# Nanobody variants against an electron transfer flavoprotein domain

The target is the electron transfer flavoprotein alpha subunit C-terminal domain-containing protein from Aerococcus.

Target sequence: MERIPGEPQTNQITEVDKVVAVGRGMKMQDNLVHTEKVADLLGAKVGATRPLAENGWYTHDEQIGQSGVTIQPQLLLNFGIAGAIQYTVGMNQAKFVFSVNKDPKAAIFKESDVGYVGDAVAFAKALVKQIESK

Starting nanobody, numbered sequentially: EVQLLESGGGLVQPGGSLRLSCAASGRTISDLFMAWFRQAPGKERELVSEIGKRGFTDYADSVKGRFTISRDNSKNTLYLQMNSLKPEDTAVYYCNAQLLLIPGYAEYWGQGTLVTVSS

Structure prediction before any mutation:
Amino acid sequence: MERIPGEPQTNQITEVDKVVAVGRGMKMQDNLVHTEKVADLLGAKVGATRPLAENGWYTHDEQIGQSGVTIQPQLLLNFGIAGAIQYTVGMNQAKFVFSVNKDPKAAIFKESDVGYVGDAVAFAKALVKQIESK
Amino acid sequence: EVQLLESGGGLVQPGGSLRLSCAASGRTISDLFMAWFRQAPGKERELVSEIGKRGFTDYADSVKGRFTISRDNSKNTLYLQMNSLKPEDTAVYYCNAQLLLIPGYAEYWGQGTLVTVSS
Repeated sequence: MERIPGEPQTNQITEVDKVVAVGRGMKMQDNLVHTEKVADLLGAKVGATRPLAENGWYTHDEQIGQSGVTIQPQLLLNFGIAGAIQYTVGMNQAKFVFSVNKDPKAAIFKESDVGYVGDAVAFAKALVKQIESK
Repeated sequence: EVQLLESGGGLVQPGGSLRLSCAASGRTISDLFMAWFRQAPGKERELVSEIGKRGFTDYADSVKGRFTISRDNSKNTLYLQMNSLKPEDTAVYYCNAQLLLIPGYAEYWGQGTLVTVSS
């Protein structure tokens, strides 16, 4: 099957409608499979904060922020991201932002349309489980 | 079309080790969400360990620290290293692969390999 020109979905997170972004609140490498599943279930691409890209877990093209790429998706889900200015300058034009962070005072909530105060890993696991049960 | 063939099961004493293999064909395993499941007699199949397309892994609490999932892309093979085996690990172990996490879509299972842990 040949690809039809102008069809949706590229590999670049700067050009897609939906992004799932992860930060240090995901704690450990083992936990990242769960946000990868969330992204797959939503038809989203994954992005990350600088520390996770510098660890080699994500590429520079997936690093969101001042020293990475700038995104403007229709939907952005932030998992475990504190919301430092270095990150938010790369995503502050997103159309709808949902964020999960355990710290109710996390700066990311000021850049979010909806926030959930809780553990980002637990939230990702629960979301995957809820969708997969169908 | 993905085909999965497990091997490496057998009889082992408590405290012993086994390495299960799941040879995949039809698609590169780095394009797949892969997992090991097990089913003990009279019980429902349960997730043991999983590995994402990027290589991130997770484990059931009952095996964490004892089992290690891994893959070798050059051999297109998924592994489960099982250490410190216990009688409650006795089960048929199944390799699972999914291209997309859509219910009922492109899910593949191997036929299983039996692991028996007893003296």

All structures and binding outcomes here come from computation rather than measurement.

## CDR1 and CDR2 at the target helix

Mutating the binder's Phe33 to Leu is predicted to diminish binding sharply. The CDR1 ring rests on the target's helical Glu36, Lys37 and Asp40, whereas the variant finds no reliable placement. This starting sequence may depend on the ring's broad surface.

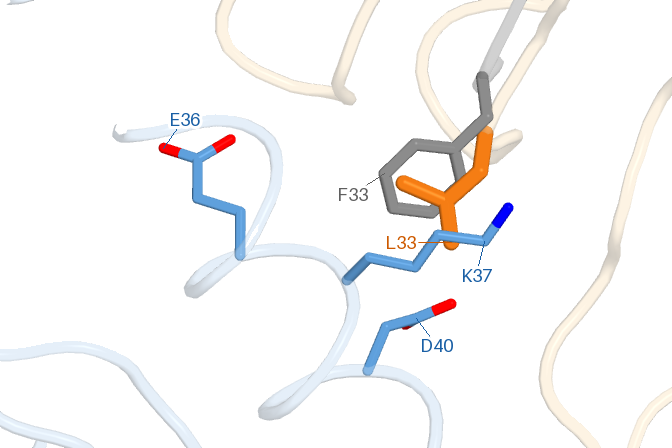
Phe33 to Leu near target Glu36, Lys37 and Asp40, with the old side chain gray, the new orange and the target blue. Throughout, dashed lines are the polar contacts of just the one model drawn; a bond that most other predictions lack is treated as absent in the text.

Gly52 to Ala, in CDR2, leaves predicted binding about the same. Glycine grazes the target's Val33 and Glu36, and the added methyl settles against Glu36 without evident benefit. The parent stays.

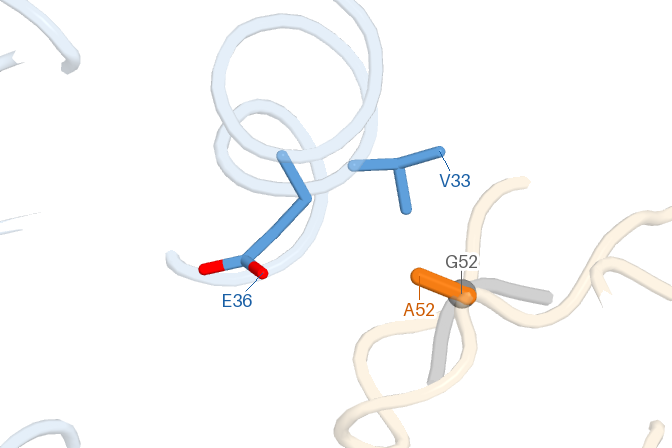
Gly52 to Ala beside target Val33 and Glu36.

With Gly52 to Thr and Gln98 to Arg, the nanobody is more likely to bind, by the model, and becomes the parent. Threonine's branched side chain meets the target's Val33, while Arg98 in CDR3 just reaches the target's oppositely charged Glu132. Either could outweigh the packing lost by binder Phe33 and Phe56.

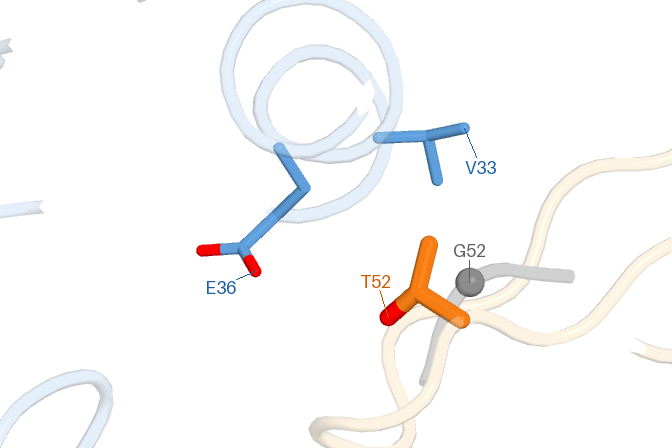
Gly52 to Thr beside target Val33 and Glu36.

## CDR3 and position 58

Together, Met34 to Leu, Leu101 to Ile and Ile102 to Asp are predicted to boost binding, and all carry forward. Position 101 gives up packing on target Lys37 and Leu41 and a backbone hydrogen bond to Asp40. Position 102 trades a light touch on target Leu41 for one on Lys18, and position 34 makes no lasting contact. The binder shifts, bringing its Phe33 onto target Lys37 and Leu41, but these exchanges do not clearly explain the gain.

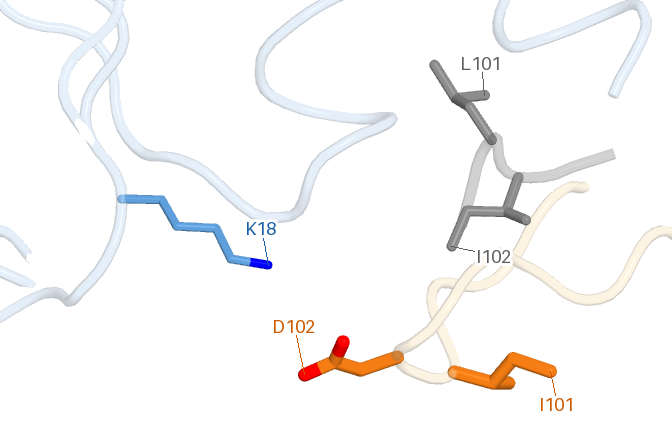
Leu101 to Ile and Ile102 to Asp with target Lys18, the old binder overlaid on the new pose.

Asp58 to Asn makes the binder less likely to bind, by the model, and is set aside. The CDR2 aspartate packs on target Val33 and Lys37 and forms a salt bridge with the lysine. Neutral asparagine keeps only Val33 as the pose moves, so the lost charge pair may matter in this parent.

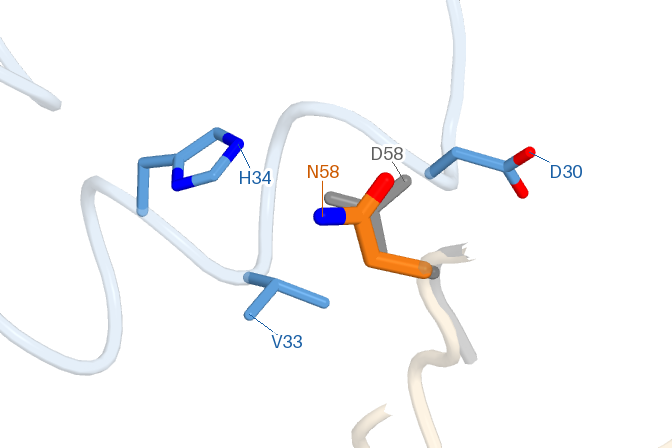
Asp58 to Asn near target Asp30, Val33 and His34, the old binder overlaid on the new pose.

Combining Asp58 to Asn with Leu99 to Asn, Pro103 to Ser and Ala106 to Gly is predicted to boost binding, giving a new parent. Asn58 only brushes target Asp30, Val33 and His34, and the three CDR3 positions lack stable contacts before and after. In the shifted pose, binder Phe33 regains target Glu36 and Asp40, and binder Glu50 escapes the like charge of target Glu132. Since Asn58 alone scores poorly, the CDR3 mutations probably help indirectly, perhaps through loop shape.

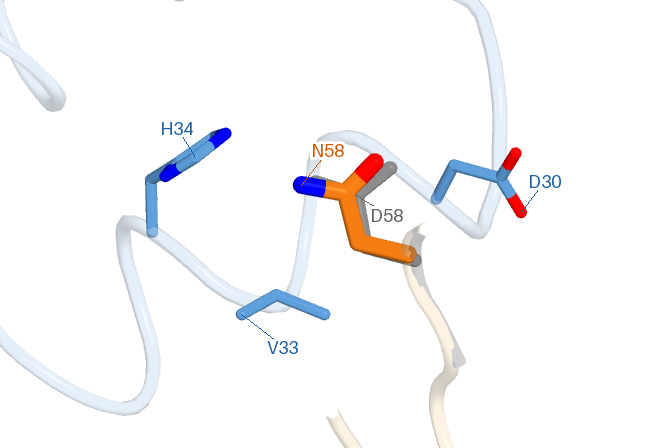
Asp58 to Asn in the combined variant, near target Asp30, Val33 and His34, the old binder overlaid on the new pose.

## Position 56 and the neighboring helix face

A variant carrying Phe33 to Tyr, Thr52 to Asp, Phe56 to Thr and Leu100 to Ile is far less likely to bind, by the model. It has no dependable pose, and the parent stands. Aspartate would bring negative charge near target Glu36, and threonine would cover less of the patch under Phe56: target Gln29, Leu32, Glu36, Trp57 and Tyr58. No single mutation can be blamed.

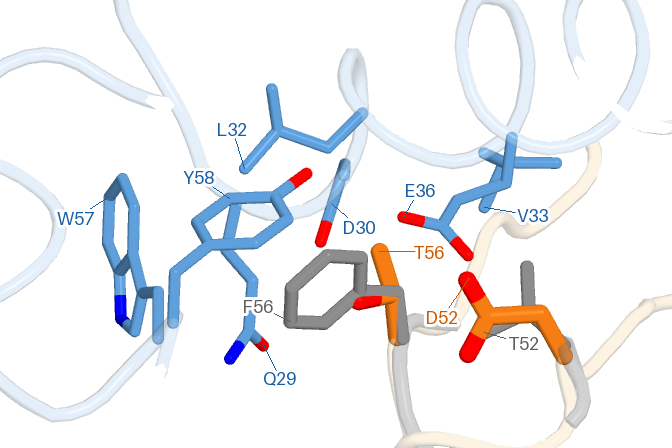
Phe56 to Thr and Thr52 to Asp, overlaid on the parent's pose near target Leu32, Glu36, Trp57 and Tyr58.

On its own, Phe56 to Met is predicted to diminish binding. Methionine reaches the same five target residues, so a flat, rigid ring may simply suit this partly aromatic patch better than a flexible chain. Phenylalanine stays.

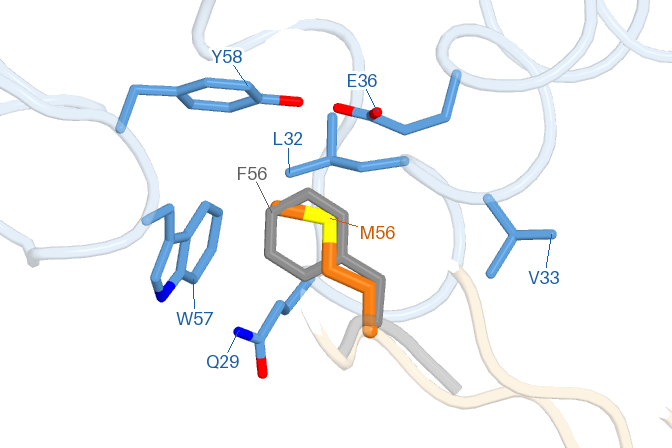
Phe56 to Met among target Gln29, Leu32, Trp57 and Tyr58.

Phe56 to Trp leaves the nanobody much less likely to bind, by the model, and is dropped. No convincing complex emerges, suggesting that the larger double ring fits poorly between the target's helix and its Trp57 and Tyr58 loop.

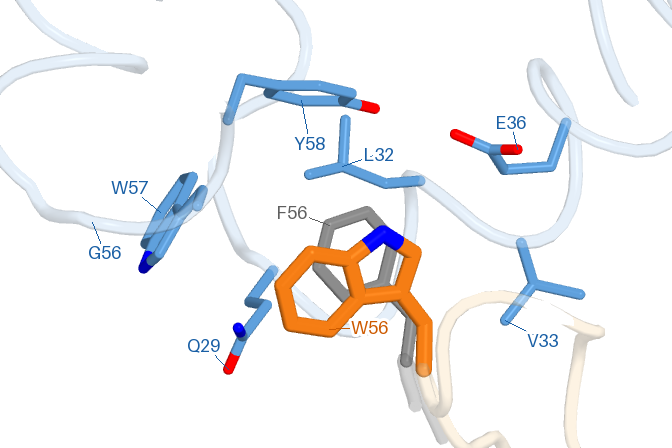
Phe56 to Trp among target Gln29, Leu32, Trp57 and Tyr58.

In the current parent, Phe33 to Leu is predicted to boost binding and is kept. Leucine retains only target Lys37 of the ring's three partners. Target Glu36 loses its salt bridge to binder Arg54 but gains one to Lys53, plus a hydrogen bond from Thr52 and a backbone hydrogen bond with Arg54. The smaller residue may let CDR2 settle around this glutamate. The same mutation hurts the starting sequence, so its effect depends on background.

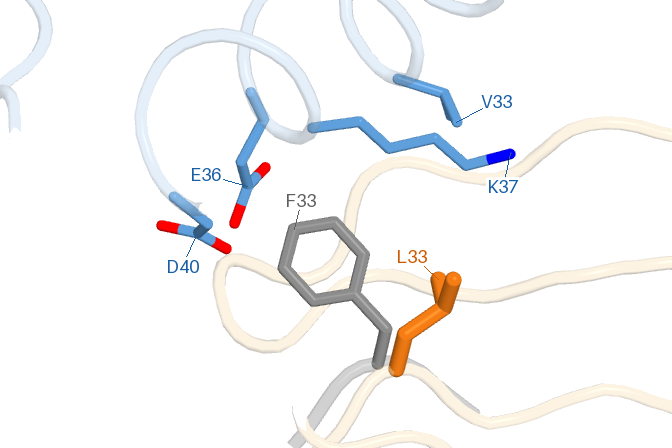
Phe33 to Leu near target Val33, Glu36, Lys37 and Asp40.

## CDR2 and CDR3 along the acidic residues

Predicted binding is greatly diminished by Arg54 to Ala, Phe56 to Trp, Leu100 to Phe and Tyr105 to Phe together, so none is kept. Alanine forfeits arginine's salt bridge to target Glu62 and its hold on Glu36 and Tyr58, making a backbone hydrogen bond to Arg3 instead. In the shifted pose, Trp56 gains target Arg3, Val33 and Glu36 but leaves Gln29 and Trp57. Phe100 exchanges target Lys37 and Asp40 for Gly43, and Phe105 scarcely reaches the target. The new contacts apparently cannot replace the old.

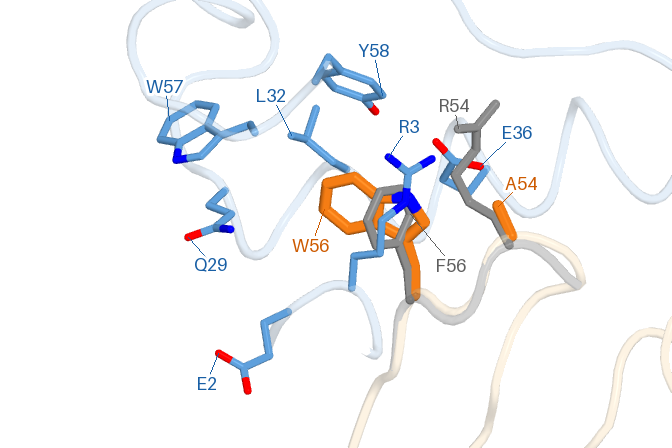
Phe56 to Trp and Arg54 to Ala near target Arg3, Glu36 and Tyr58, the old binder overlaid on the new pose.

Leu100 to Ile alone is predicted to diminish binding steeply and is discarded. Leucine spans target Lys37, Asp40 and Leu41, while isoleucine reaches only Leu41. Binder Lys53 and Arg54 also lose bonds to target Glu36. Branching nearer the backbone may spoil the fit along the helix.

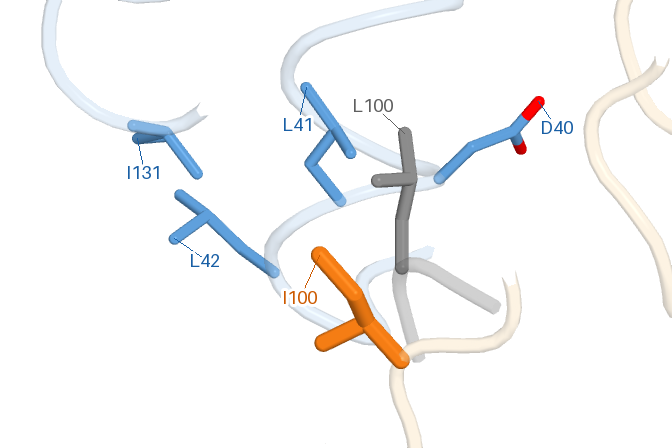
Leu100 to Ile near target Asp40 and Leu41, the old binder overlaid on the new pose.

Lys53 to Tyr, Phe56 to Ile and Thr57 to Gly give a variant far less likely to bind, by the model, so the parent remains. No trustworthy pose results. Tyrosine cannot reproduce lysine's salt bridges to target Glu36 and Asp40, isoleucine lacks the ring, and glycine may loosen CDR2 where threonine skims target Asp30 and Val33. Their separate effects are unknown.

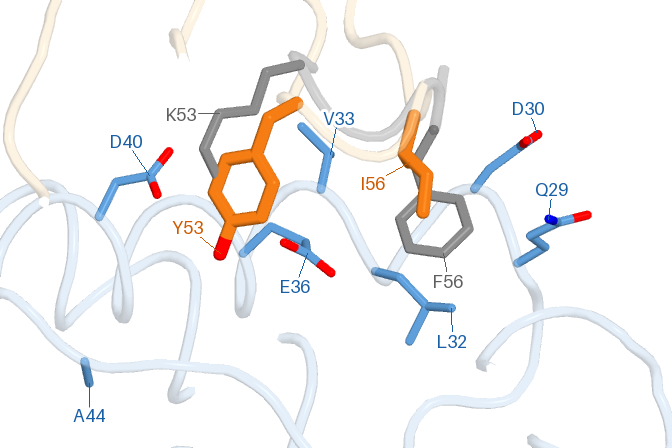
Phe56 to Ile and Lys53 to Tyr near target Leu32, Glu36 and Asp40.

Leu33 to Thr, Thr52 to Ser and Ile101 to Leu are jointly predicted to diminish binding severely and are not retained. The parent's residues lie against target Lys37, Val33 with Glu36, and Asp40, respectively, but the variant's placement is uncertain. Reduced nonpolar surface at positions 33 and 52 is one possible cause.

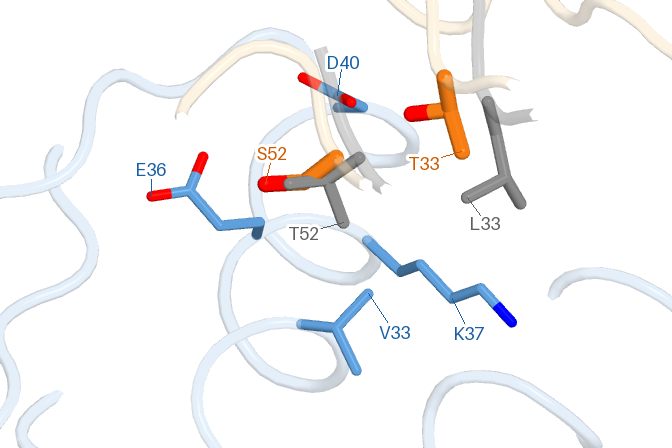
Thr52 to Ser and Leu33 to Thr near target Val33, Glu36, Lys37 and Asp40.

With Thr52 to Arg, the binder is much less likely to bind, by the model, and threonine stays. Threonine packs on target Val33 and Glu36 and hydrogen bonds to the glutamate, whereas the variant has no credible pose. Arginine offers a complementary charge but is probably too long for this spot.

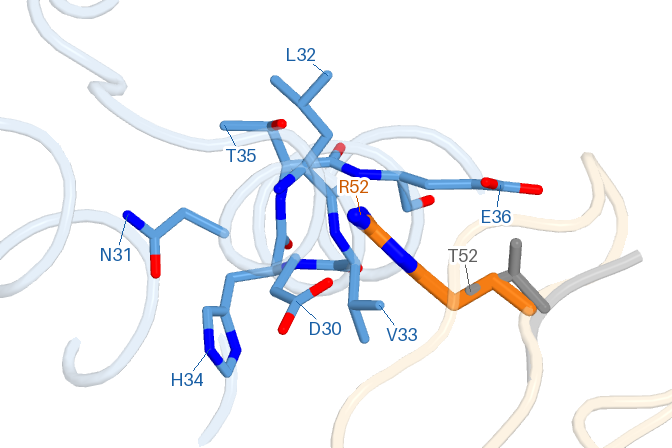
Thr52 to Arg, overlaid on the parent's pose near target Val33 and Glu36.

## What the target favors

The best design is the parent that gains Leu33. It has a confidently modelled interface and is far more likely to bind than the starting nanobody, by the model.

Best sequence: EVQLLESGGGLVQPGGSLRLSCAASGRTISDLLLAWFRQAPGKERELVSEITKRGFTNYADSVKGRFTISRDNSKNTLYLQMNSLKPEDTAVYYCNARNLIDSGYGEYWGQGTLVTVSS

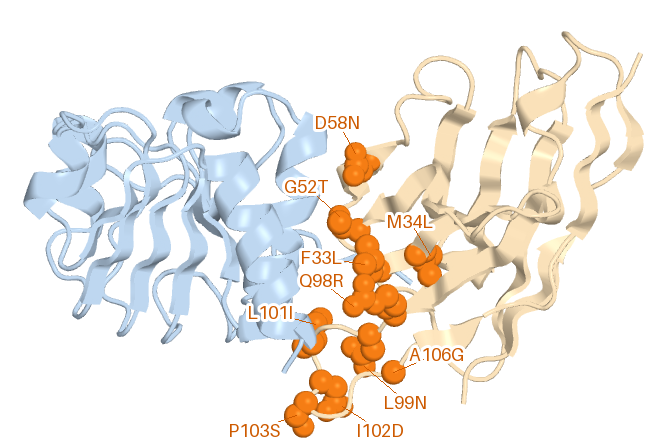
The final complex, with the target pale blue, the binder pale orange and side chains differing from the start as orange spheres.

The predictions favor a CDR2 that matches the target's acidic residues: Lys53 pairing with Glu36 and Asp40, Arg54 pairing with Glu62, and a compact Thr52 hydrogen bonding to Glu36. Binder Glu50 and Arg98 add salt bridges to target Lys37 and Glu132, though neither is tested alone.

For packing, they favor Phe56 against target Gln29, Leu32, Trp57 and Tyr58, and Leu100 across target Lys37, Asp40 and Leu41. Leucine suits binder position 33 only in the later background.

They disfavor methionine or tryptophan at binder position 56, isoleucine at 100 and arginine at 52. Side-chain shape appears to count as much as charge, and the results at positions 33 and 58 argue against judging a mutation in just one background.